The target is a DUF6973 domain-containing protein from Lysobacter, and the sequence shown may be just one domain of it.

Target: MLLDPIGGGSAIQPNQPLNSRPDLGQIERDYQVETDKMIKWEPNYVGWFVKSTKMTKTEGEMLDNLQSKEGLIGVDEFKKIGKEAFSTSEKRFDTESAEDGHQDAFRHAYWNARMTKEYGEKFAKDFATAHEGTSNKSDREAMDLYNNEVGRRIATENPHASNKELADLVQAAVGNGEMIVIDRQGNLAWSDQVPVGDHGKADGQFMEEGKPRPDGETYPS

The site is mostly helical, with strands and loops along its edges. It mixes many charged side chains with several aromatic ones. The binder is a 66-residue miniprotein that meets it mainly through its first two helices and the loop between them.

Starting design: DDDADDAAAEMFYLMMDPRGLSRELRQMLLELMDIYFDRGPDDREFKELMRRFARKYQEERARRRR

Folding the sequences together gives this model.
Amino acid sequence: MLLDPIGGGSAIQPNQPLNSRPDLGQIERDYQVETDKMIKWEPNYVGWFVKSTKMTKTEGEMLDNLQSKEGLIGVDEFKKIGKEAFSTSEKRFDTESAEDGHQDAFRHAYWNARMTKEYGEKFAKDFATAHEGTSNKSDREAMDLYNNEVGRRIATENPHASNKELADLVQAAVGNGEMIVIDRQGNLAWSDQVPVGDHGKADGQFMEEGKPRPDGETYPS
Amino acid sequence: DDDADDAAAEMFYLMMDPRGLSRELRQMLLELMDIYFDRGPDDREFKELMRRFARKYQEERARRRR
């Protein structure tokens, strides 16, 4: 695991007081991964249809290994998990929170919960960490890595949960302030400190009054 | 066609990192994924929708760059 997992396998306690939660500044410093090269990954049995996908070099190596062990069926199941994380997030949260907001947090955590359920925590952590190596934006990277870890903890603590039960648990964790989003000032914030749709974007830029929001509205005064 | 080919190469990347996609593009991507897993990438409807997705995607990116 990229991060020290001592105590890390437990689900975050819902509705914890702010002073009992991890320090957001510490998370920003600790939850980082080195940037990896982007590649155009192709499965070994490239046929008539497009199967190439942009991903990090490390992600590609992991998919090569998955294909060698489980064939194209295993790769297809992996892609379905990604598709289901995307589609489930669209059903449970509006698009307004899709970038650096509550839907984004749900999608990352649910994706990791599903990978943990199917492939185990080690694979899920290694793949999701390799996935995050595409950015040099420290706030977004820290948010994504932390939310990924929350999703994995939920799955490991609920090993008999169905896919729907995992989605319900992850959605509850977002609502209870267990995830990280980006506030209007561009800083890390707990998911219960920011109303859905009232988030900002990573990189610290202040979202001024009158500027577009992700949902097509404008930031209020 | 070149725009469609570019978008097809990026389709699965966008599925795993859809941040920045408009509501319209996200709905098109959902439909593309449904067709892909049900009928495969050689499906005529998939290819037609992929071309529409590619055009819209490039139009929206050009607008954002201004």

All structures and binding effects here come from computation, and none is measured. Each trial makes its swaps in the working design, the best binder up to that point.

## Trial 1

The binder takes isoleucine in place of Glu10, methionine in place of Asp17 and methionine in place of Leu30. Glu10 forms a salt bridge with target Lys54, Asp17 grazes target Arg107, and Leu30 rests on target Phe86, Ser87 and Glu90.

Predicted affinity falls sharply, and no reliable bound structure emerges. Losing two acids near positive target residues may contribute, but the swaps cannot be separated.

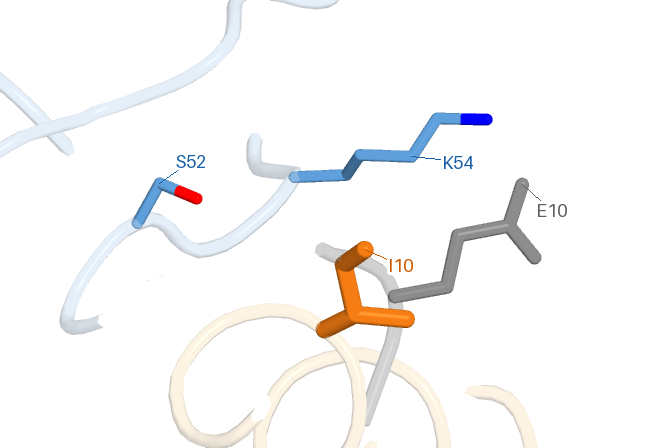
Isoleucine in place of Glu10, overlaid on the earlier pose near target Ser52 and Lys54, with the old side chain gray, the new one orange and target residues blue. Here and below, any dashes link polar atoms that lie close in one sampled model; the description keeps to bonds found in a majority of the models.

## Trial 2

Helix 2 gets lysine in place of Arg26 and tyrosine in place of Leu30. Both old residues touch target Phe86, and Arg26 also makes a salt bridge to target Glu90 and a hydrogen bond to target Gln103.

The pair is expected to hurt badly, with the binder's placement left uncertain. Lysine keeps the charge, but may be unable to reproduce arginine's spread of hydrogen bonds.

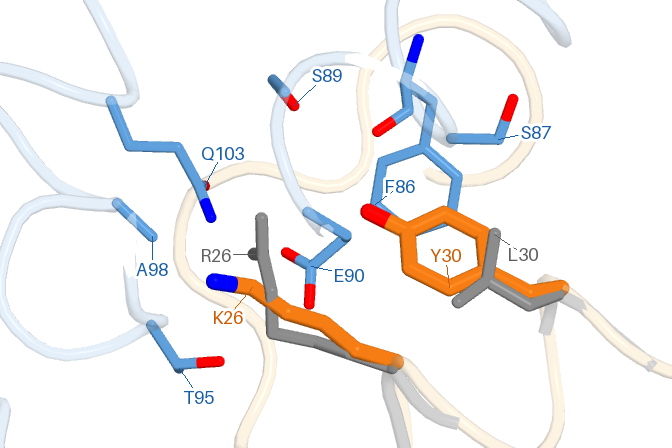
Lysine in place of Arg26 and tyrosine in place of Leu30, overlaid on the earlier pose near target Phe86, Glu90 and Gln103.

## Trial 3

This trial puts tyrosine in place of Leu29, which touches target Phe86, and tryptophan in place of Phe37, which lies against target Asp76, Lys79, Lys80 and Lys83.

It comes out far behind in the prediction, without a trustworthy pose. Either larger side chain could crowd helix 2 away from the target.

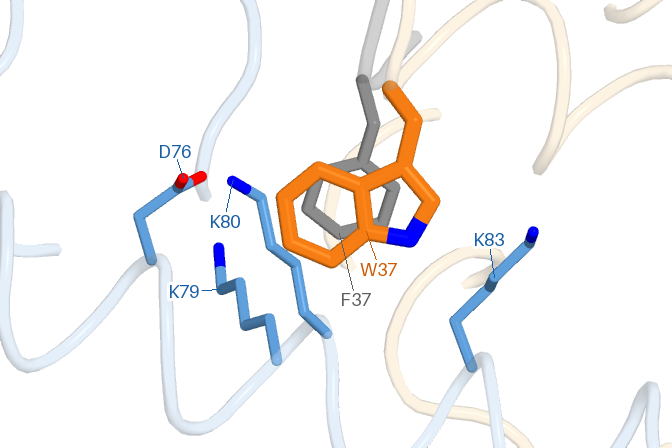
Tryptophan in place of Phe37, overlaid on the earlier pose among target Asp76, Lys79, Lys80 and Lys83.

## Trial 4

Helix 1 takes tryptophan in place of Phe12 and alanine in place of Met15. Phe12 contacts target Thr53 and Lys79, while Met15 contacts target Lys79, Gly82 and Lys83.

Predicted affinity is essentially unchanged, and the starting design stays. Trp12 additionally reaches target Phe78 and Phe127 and hydrogen-bonds to the backbone of target Lys79. Ala15 touches target Phe86. Both swaps may be neutral, or their effects may cancel.

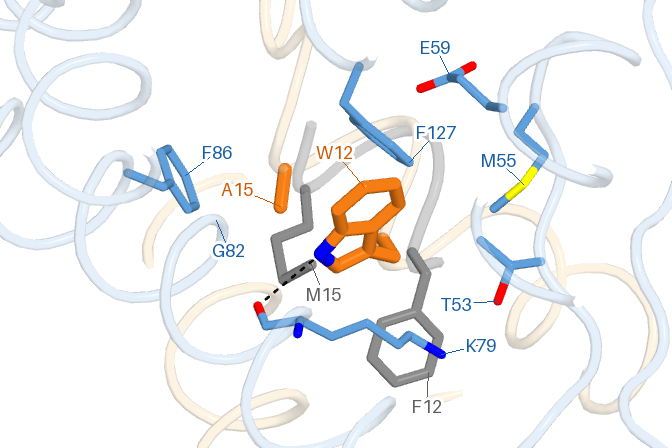
Tryptophan in place of Phe12 and alanine in place of Met15, with target Thr53, Lys79, Phe86 and Phe127.

## Trial 5

The swaps are isoleucine in place of Met16 and valine in place of Phe37. Met16 touches target Trp111 and makes backbone hydrogen bonds to target Arg107 and His131. Phe37 sits among target Lys79, Lys80 and Lys83.

Predicted affinity decreases steeply, and no dependable complex forms. Valine may be too small to cover the lysines' hydrocarbon stems, though this pair cannot assign blame.

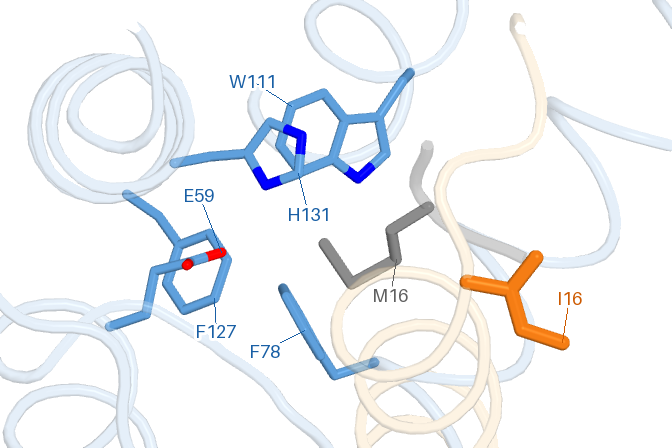
Isoleucine in place of Met16, overlaid on the earlier pose near target Phe78, Trp111 and His131.

## Trial 6

The binder receives proline in place of Ala9, glutamate in place of Leu29 and tyrosine in place of Asp34. The old residues meet the target at Lys40, Phe86 and Lys83 respectively, the last through a salt bridge.

The combination is expected to hurt severely, and the pose is unresolved. Each swap carries a plausible cost: proline disrupts helices, glutamate sets a charge against a nonpolar ring, and tyrosine cannot form the salt bridge.

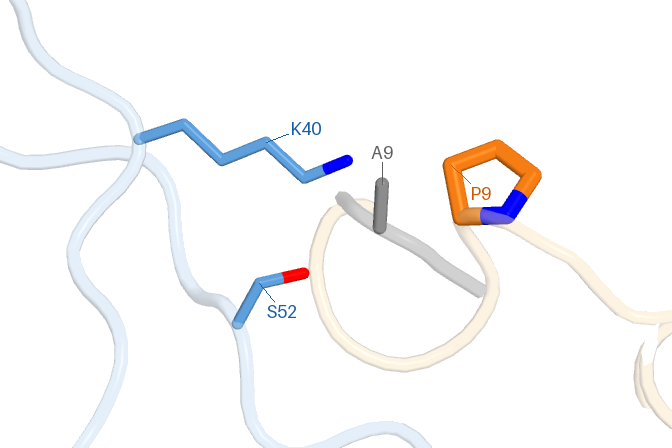
Proline in place of Ala9, overlaid on the earlier pose beside target Lys40 and Ser52.

## Trial 7

Helix 2 takes histidine in place of Arg26, asparagine in place of Asp34 and isoleucine in place of Phe37. Arg26 pairs with target Glu90 and Asp34 with target Lys83, which Phe37 also touches.

Predicted affinity falls a long way. His26 hydrogen-bonds to target Glu90 and touches target Thr95, but Asn34 and Ile37 make no lasting contact. Binder Met16 also loses its backbone hydrogen bonds. Removing two salt bridges and an aromatic contact together probably loosens the interface.

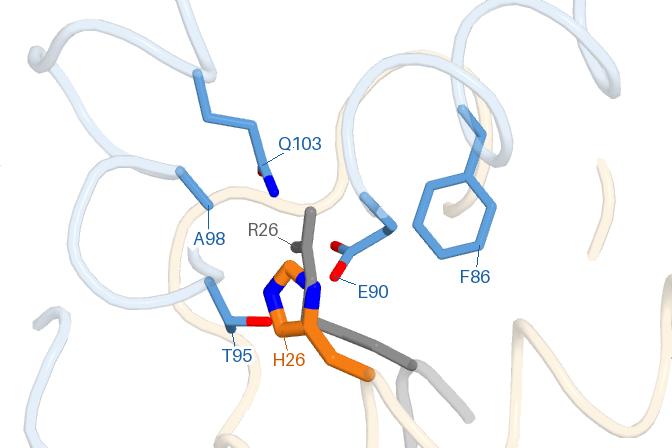
Histidine in place of Arg26, with target Phe86, Glu90, Thr95 and Gln103.

## Trial 8

Here the binder has leucine in place of Asp17, lysine in place of Arg26 and leucine in place of Phe37. Asp17 only brushes target Arg107, whereas Arg26 and Phe37 hold helix 2 at target Glu90 and around target Lys79.

The variant comes out well behind in the prediction, with no credible pose. Replacing Arg26 or Phe37 has accompanied a large loss each time, suggesting a specific fit, although neither is changed alone.

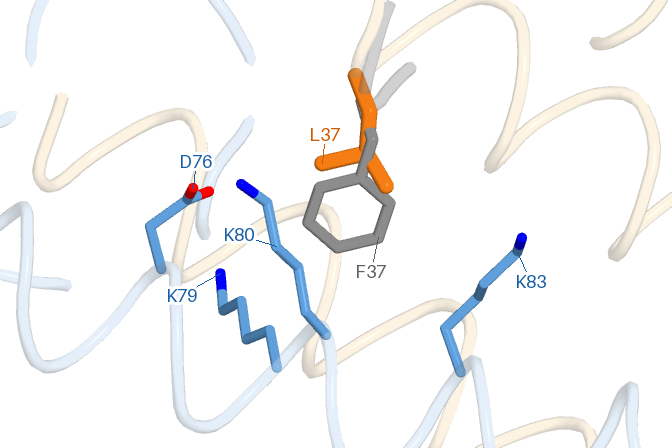
Leucine in place of Phe37, overlaid on the earlier pose with target Asp76, Lys79, Lys80 and Lys83.

## Trial 9

Helix 1 gets aspartate in place of Ala8, which grazes target Ser52, and arginine in place of Tyr13, which lies on target Met38 and Lys54.

Predicted affinity rises, and this becomes the working design. Asp8 still only grazes target Ser52, and Arg13 keeps just the contact with target Lys54. Binder Asp17 gains a salt bridge to target Arg107, while binder Met16 loses its hydrogen bond to target His131. The swapped residues' own contacts do not explain the gain.

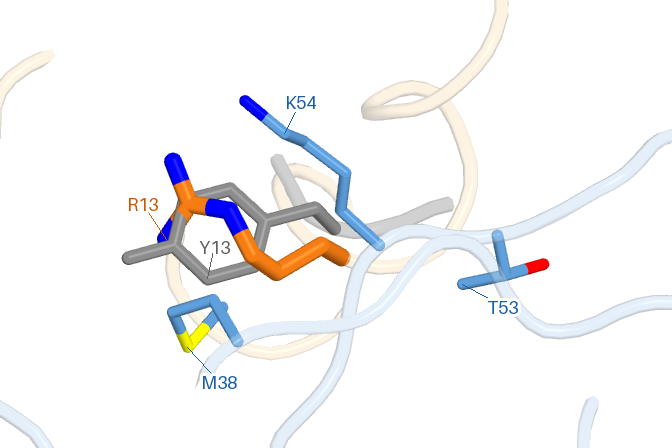
Arginine in place of Tyr13, with target Met38, Thr53 and Lys54.

## Trial 10

The swaps are glutamate in place of Asp6, which barely reaches target Lys54, and leucine in place of Phe12, which contacts target Thr53 and Lys79.

Predicted affinity decreases greatly. Glu6 finds no steady partner, Leu12 keeps only target Thr53, and binder Glu10 loses its salt bridge to target Lys54. A smaller side chain at position 12 may let helix 1 shift.

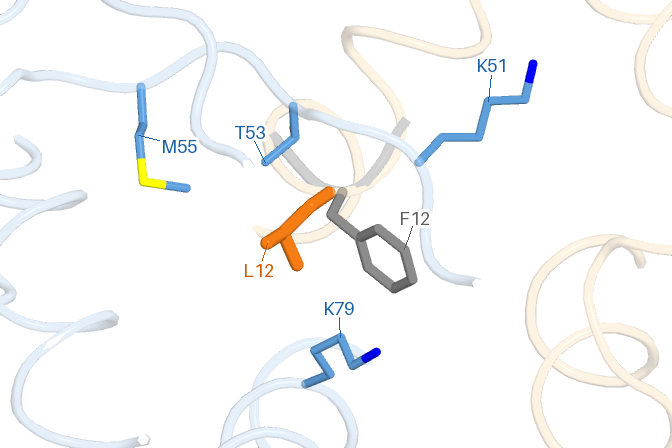
Leucine in place of Phe12, with target Lys51, Thr53, Met55 and Lys79.

## Trial 11

The binder takes glutamate in place of Asp5, isoleucine in place of Met16 and tyrosine in place of Phe46. Asp5 skims target Lys40, Met16 touches target Gly82 and Trp111, and Phe46, in helix 3, has no regular contact.

This comes out ahead in the prediction, and all three swaps are kept. Ile16 adds packing against target His108 and His131 and retains the backbone hydrogen bond to target Arg107. Binder Arg13 gains a salt bridge to target Glu59, though binder Asp17 loses its own to target Arg107.

Glu5 and Tyr46 make little or no contact, so a snugger fit of branched isoleucine is a plausible, unproven cause. The loss in trial 5 may therefore reflect Val37 or the different background.

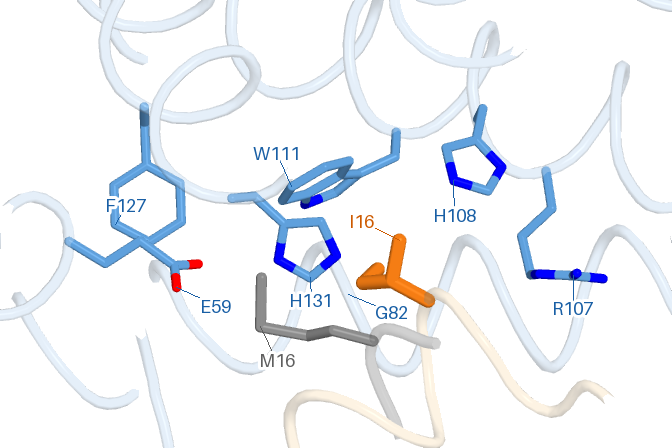
Isoleucine in place of Met16, with target Gly82, Arg107, His108, Trp111 and His131.

## Trial 12

This trial puts lysine in place of Arg19 and tyrosine in place of Leu30. From the loop, Arg19 forms salt bridges with target Asp100, Asp104 and Asp144. Leu30 rests on target Phe86 and Ser87.

The swaps are expected to hurt. Lys19 keeps only the bridge to target Asp104, while Tyr30 touches the same residues as leucine. Arginine's broad charged group probably serves this acidic cluster better than a single amine.

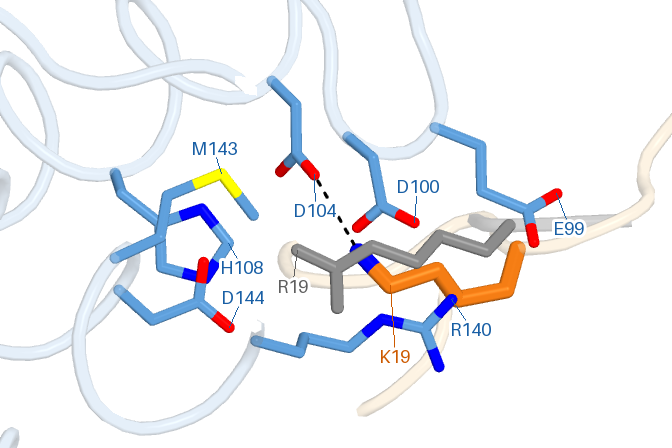
Lysine in place of Arg19, with target Asp100, Asp104, Arg140 and Asp144.

## Trial 13

The binder gets alanine in place of Met15, which touches target Gly82 and Lys83, and glycine in place of Pro18, a loop residue lying against target Phe86 and Arg107.

Predicted affinity increases, and both swaps join the working design. Ala15 touches target Phe86, Gly18 makes only faint contact, and binder Ala15 and Asp17 gain backbone hydrogen bonds to target Arg107. Smaller residues and a more flexible loop may let the backbone settle around that arginine. Ala15 brought no net gain in trial 4, so its benefit, if any, may depend on context.

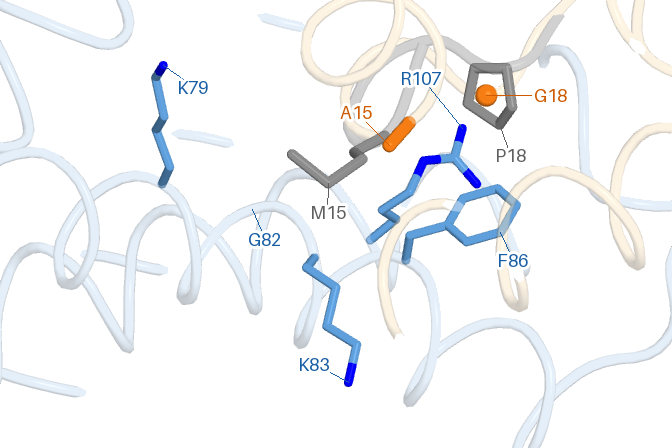
Alanine in place of Met15 and glycine in place of Pro18, with target Gly82, Lys83, Phe86 and Arg107.

## Trial 14

The swaps are tryptophan in place of Phe12 and glutamine in place of Tyr36. Phe12 now contacts target Lys51 and Lys79, while Tyr36 touches target Lys51 and hydrogen-bonds to target Asp76.

Predicted affinity holds about level, so neither is kept. Trp12 again reaches target Phe78 and Phe127, and Gln36 loses the hydrogen bond. Extra contacts need not mean a better prediction.

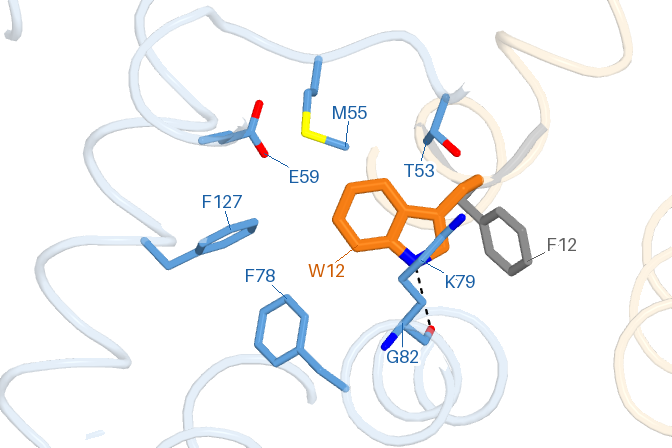
Tryptophan in place of Phe12, with target Thr53, Phe78, Lys79 and Phe127.

## Trial 15

Helix 1 takes valine in place of Ala9 and tryptophan in place of Phe12. Ala9 shares a backbone-to-backbone hydrogen bond with target Lys54, and Phe12 lies against target Lys51 and Lys79.

Predicted affinity falls heavily, leaving no convincing pose. Since tryptophan is tolerated in other pairings, valine is the likelier cause, perhaps obstructing the close approach of the two backbones.

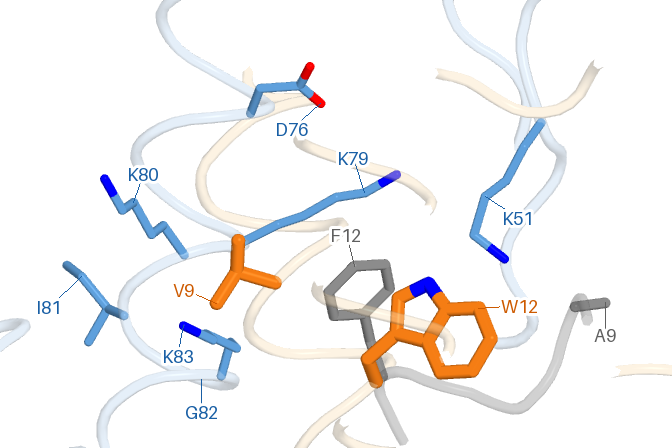
Tryptophan in place of Phe12 and valine in place of Ala9, overlaid on the earlier pose near target Lys51, Lys79 and Lys83.

## Trial 16

The binder has tryptophan in place of Phe12, which touches target Lys51 and Lys79, and arginine in place of Glu31, which has no steady target contact.

The prediction comes out roughly even, and the working design stands. Trp12 contacts target Thr53 and Lys79, and Arg31 stays clear of the target. Position 12 appears to accept either aromatic ring.

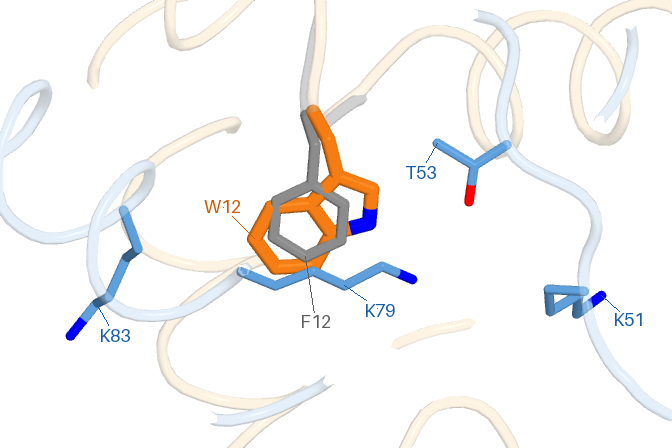
Tryptophan in place of Phe12, with target Lys51, Thr53, Lys79 and Lys83.

## Trial 17

This trial puts serine in place of Glu10, glutamine in place of Tyr36 and alanine in place of Arg65. Glu10 pairs with target Lys54, Tyr36 meets target Lys51 and Asp76, and Arg65 lies outside the interface.

Predicted affinity hardly moves, and the swaps are dropped. Ser10 and Gln36 only brush the target, and Ala65 makes no contact. Binder Asp6 moves its salt bridge from target Lys40 to Lys54, possibly covering for the lost glutamate.

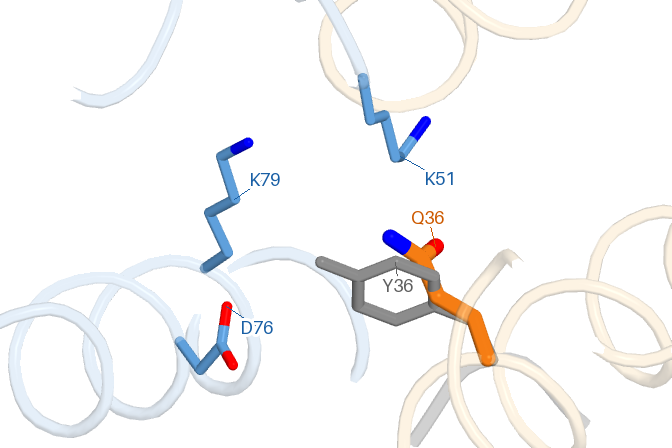
Glutamine in place of Tyr36, with target Lys51, Asp76 and Lys79.

## What the target wants

The best design comes from trial 13 and carries Glu5, Asp8, Arg13, Ala15, Ile16, Gly18 and Tyr46. Its predicted affinity is far above that of the starting design, and its interface is modelled with confidence.

Final design: DDDAEDADAEMFRLAIDGRGLSRELRQMLLELMDIYFDRGPDDREYKELMRRFARKYQEERARRRR

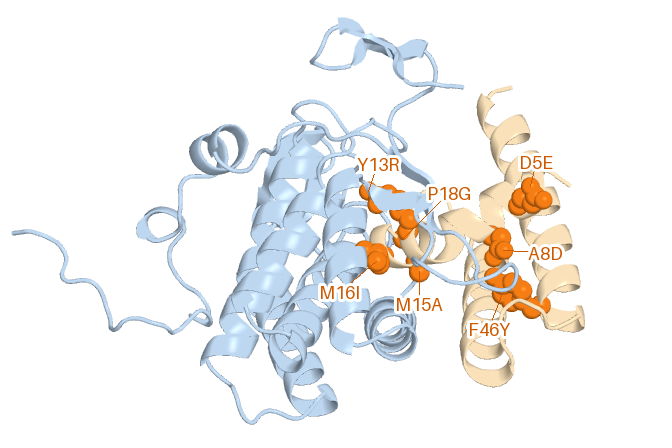
The final complex, with the target pale blue, the binder pale orange and side chains that differ from the start as orange spheres.

On binder helix 1, the predictions favor a small residue at 9, an aromatic ring at 12, and acidic side chains near target Lys40, Lys51 and Lys54. Binder Arg13 pairs with target Glu59, and binder Ile16 fits against target Trp111 and His131. Small residues at 15 and 18 accompany backbone hydrogen bonding to target Arg107. In the loop, arginine at 19 is favored for the target's aspartate cluster.

On helix 2, they favor keeping Arg26 for target Glu90, nonpolar residues at 29, 30 and 33 around target Phe86, Asp34 for target Lys83, and Phe37 against the target's lysine stems. Positions 10, 31, 36 and 65 appear more forgiving.

The changes to avoid are proline or valine at 9, leucine at 12, lysine at 19, and the replacements tried at 26, 29, 34 and 37. Each comes with a predicted loss, though always alongside other swaps, so individual blame remains an inference.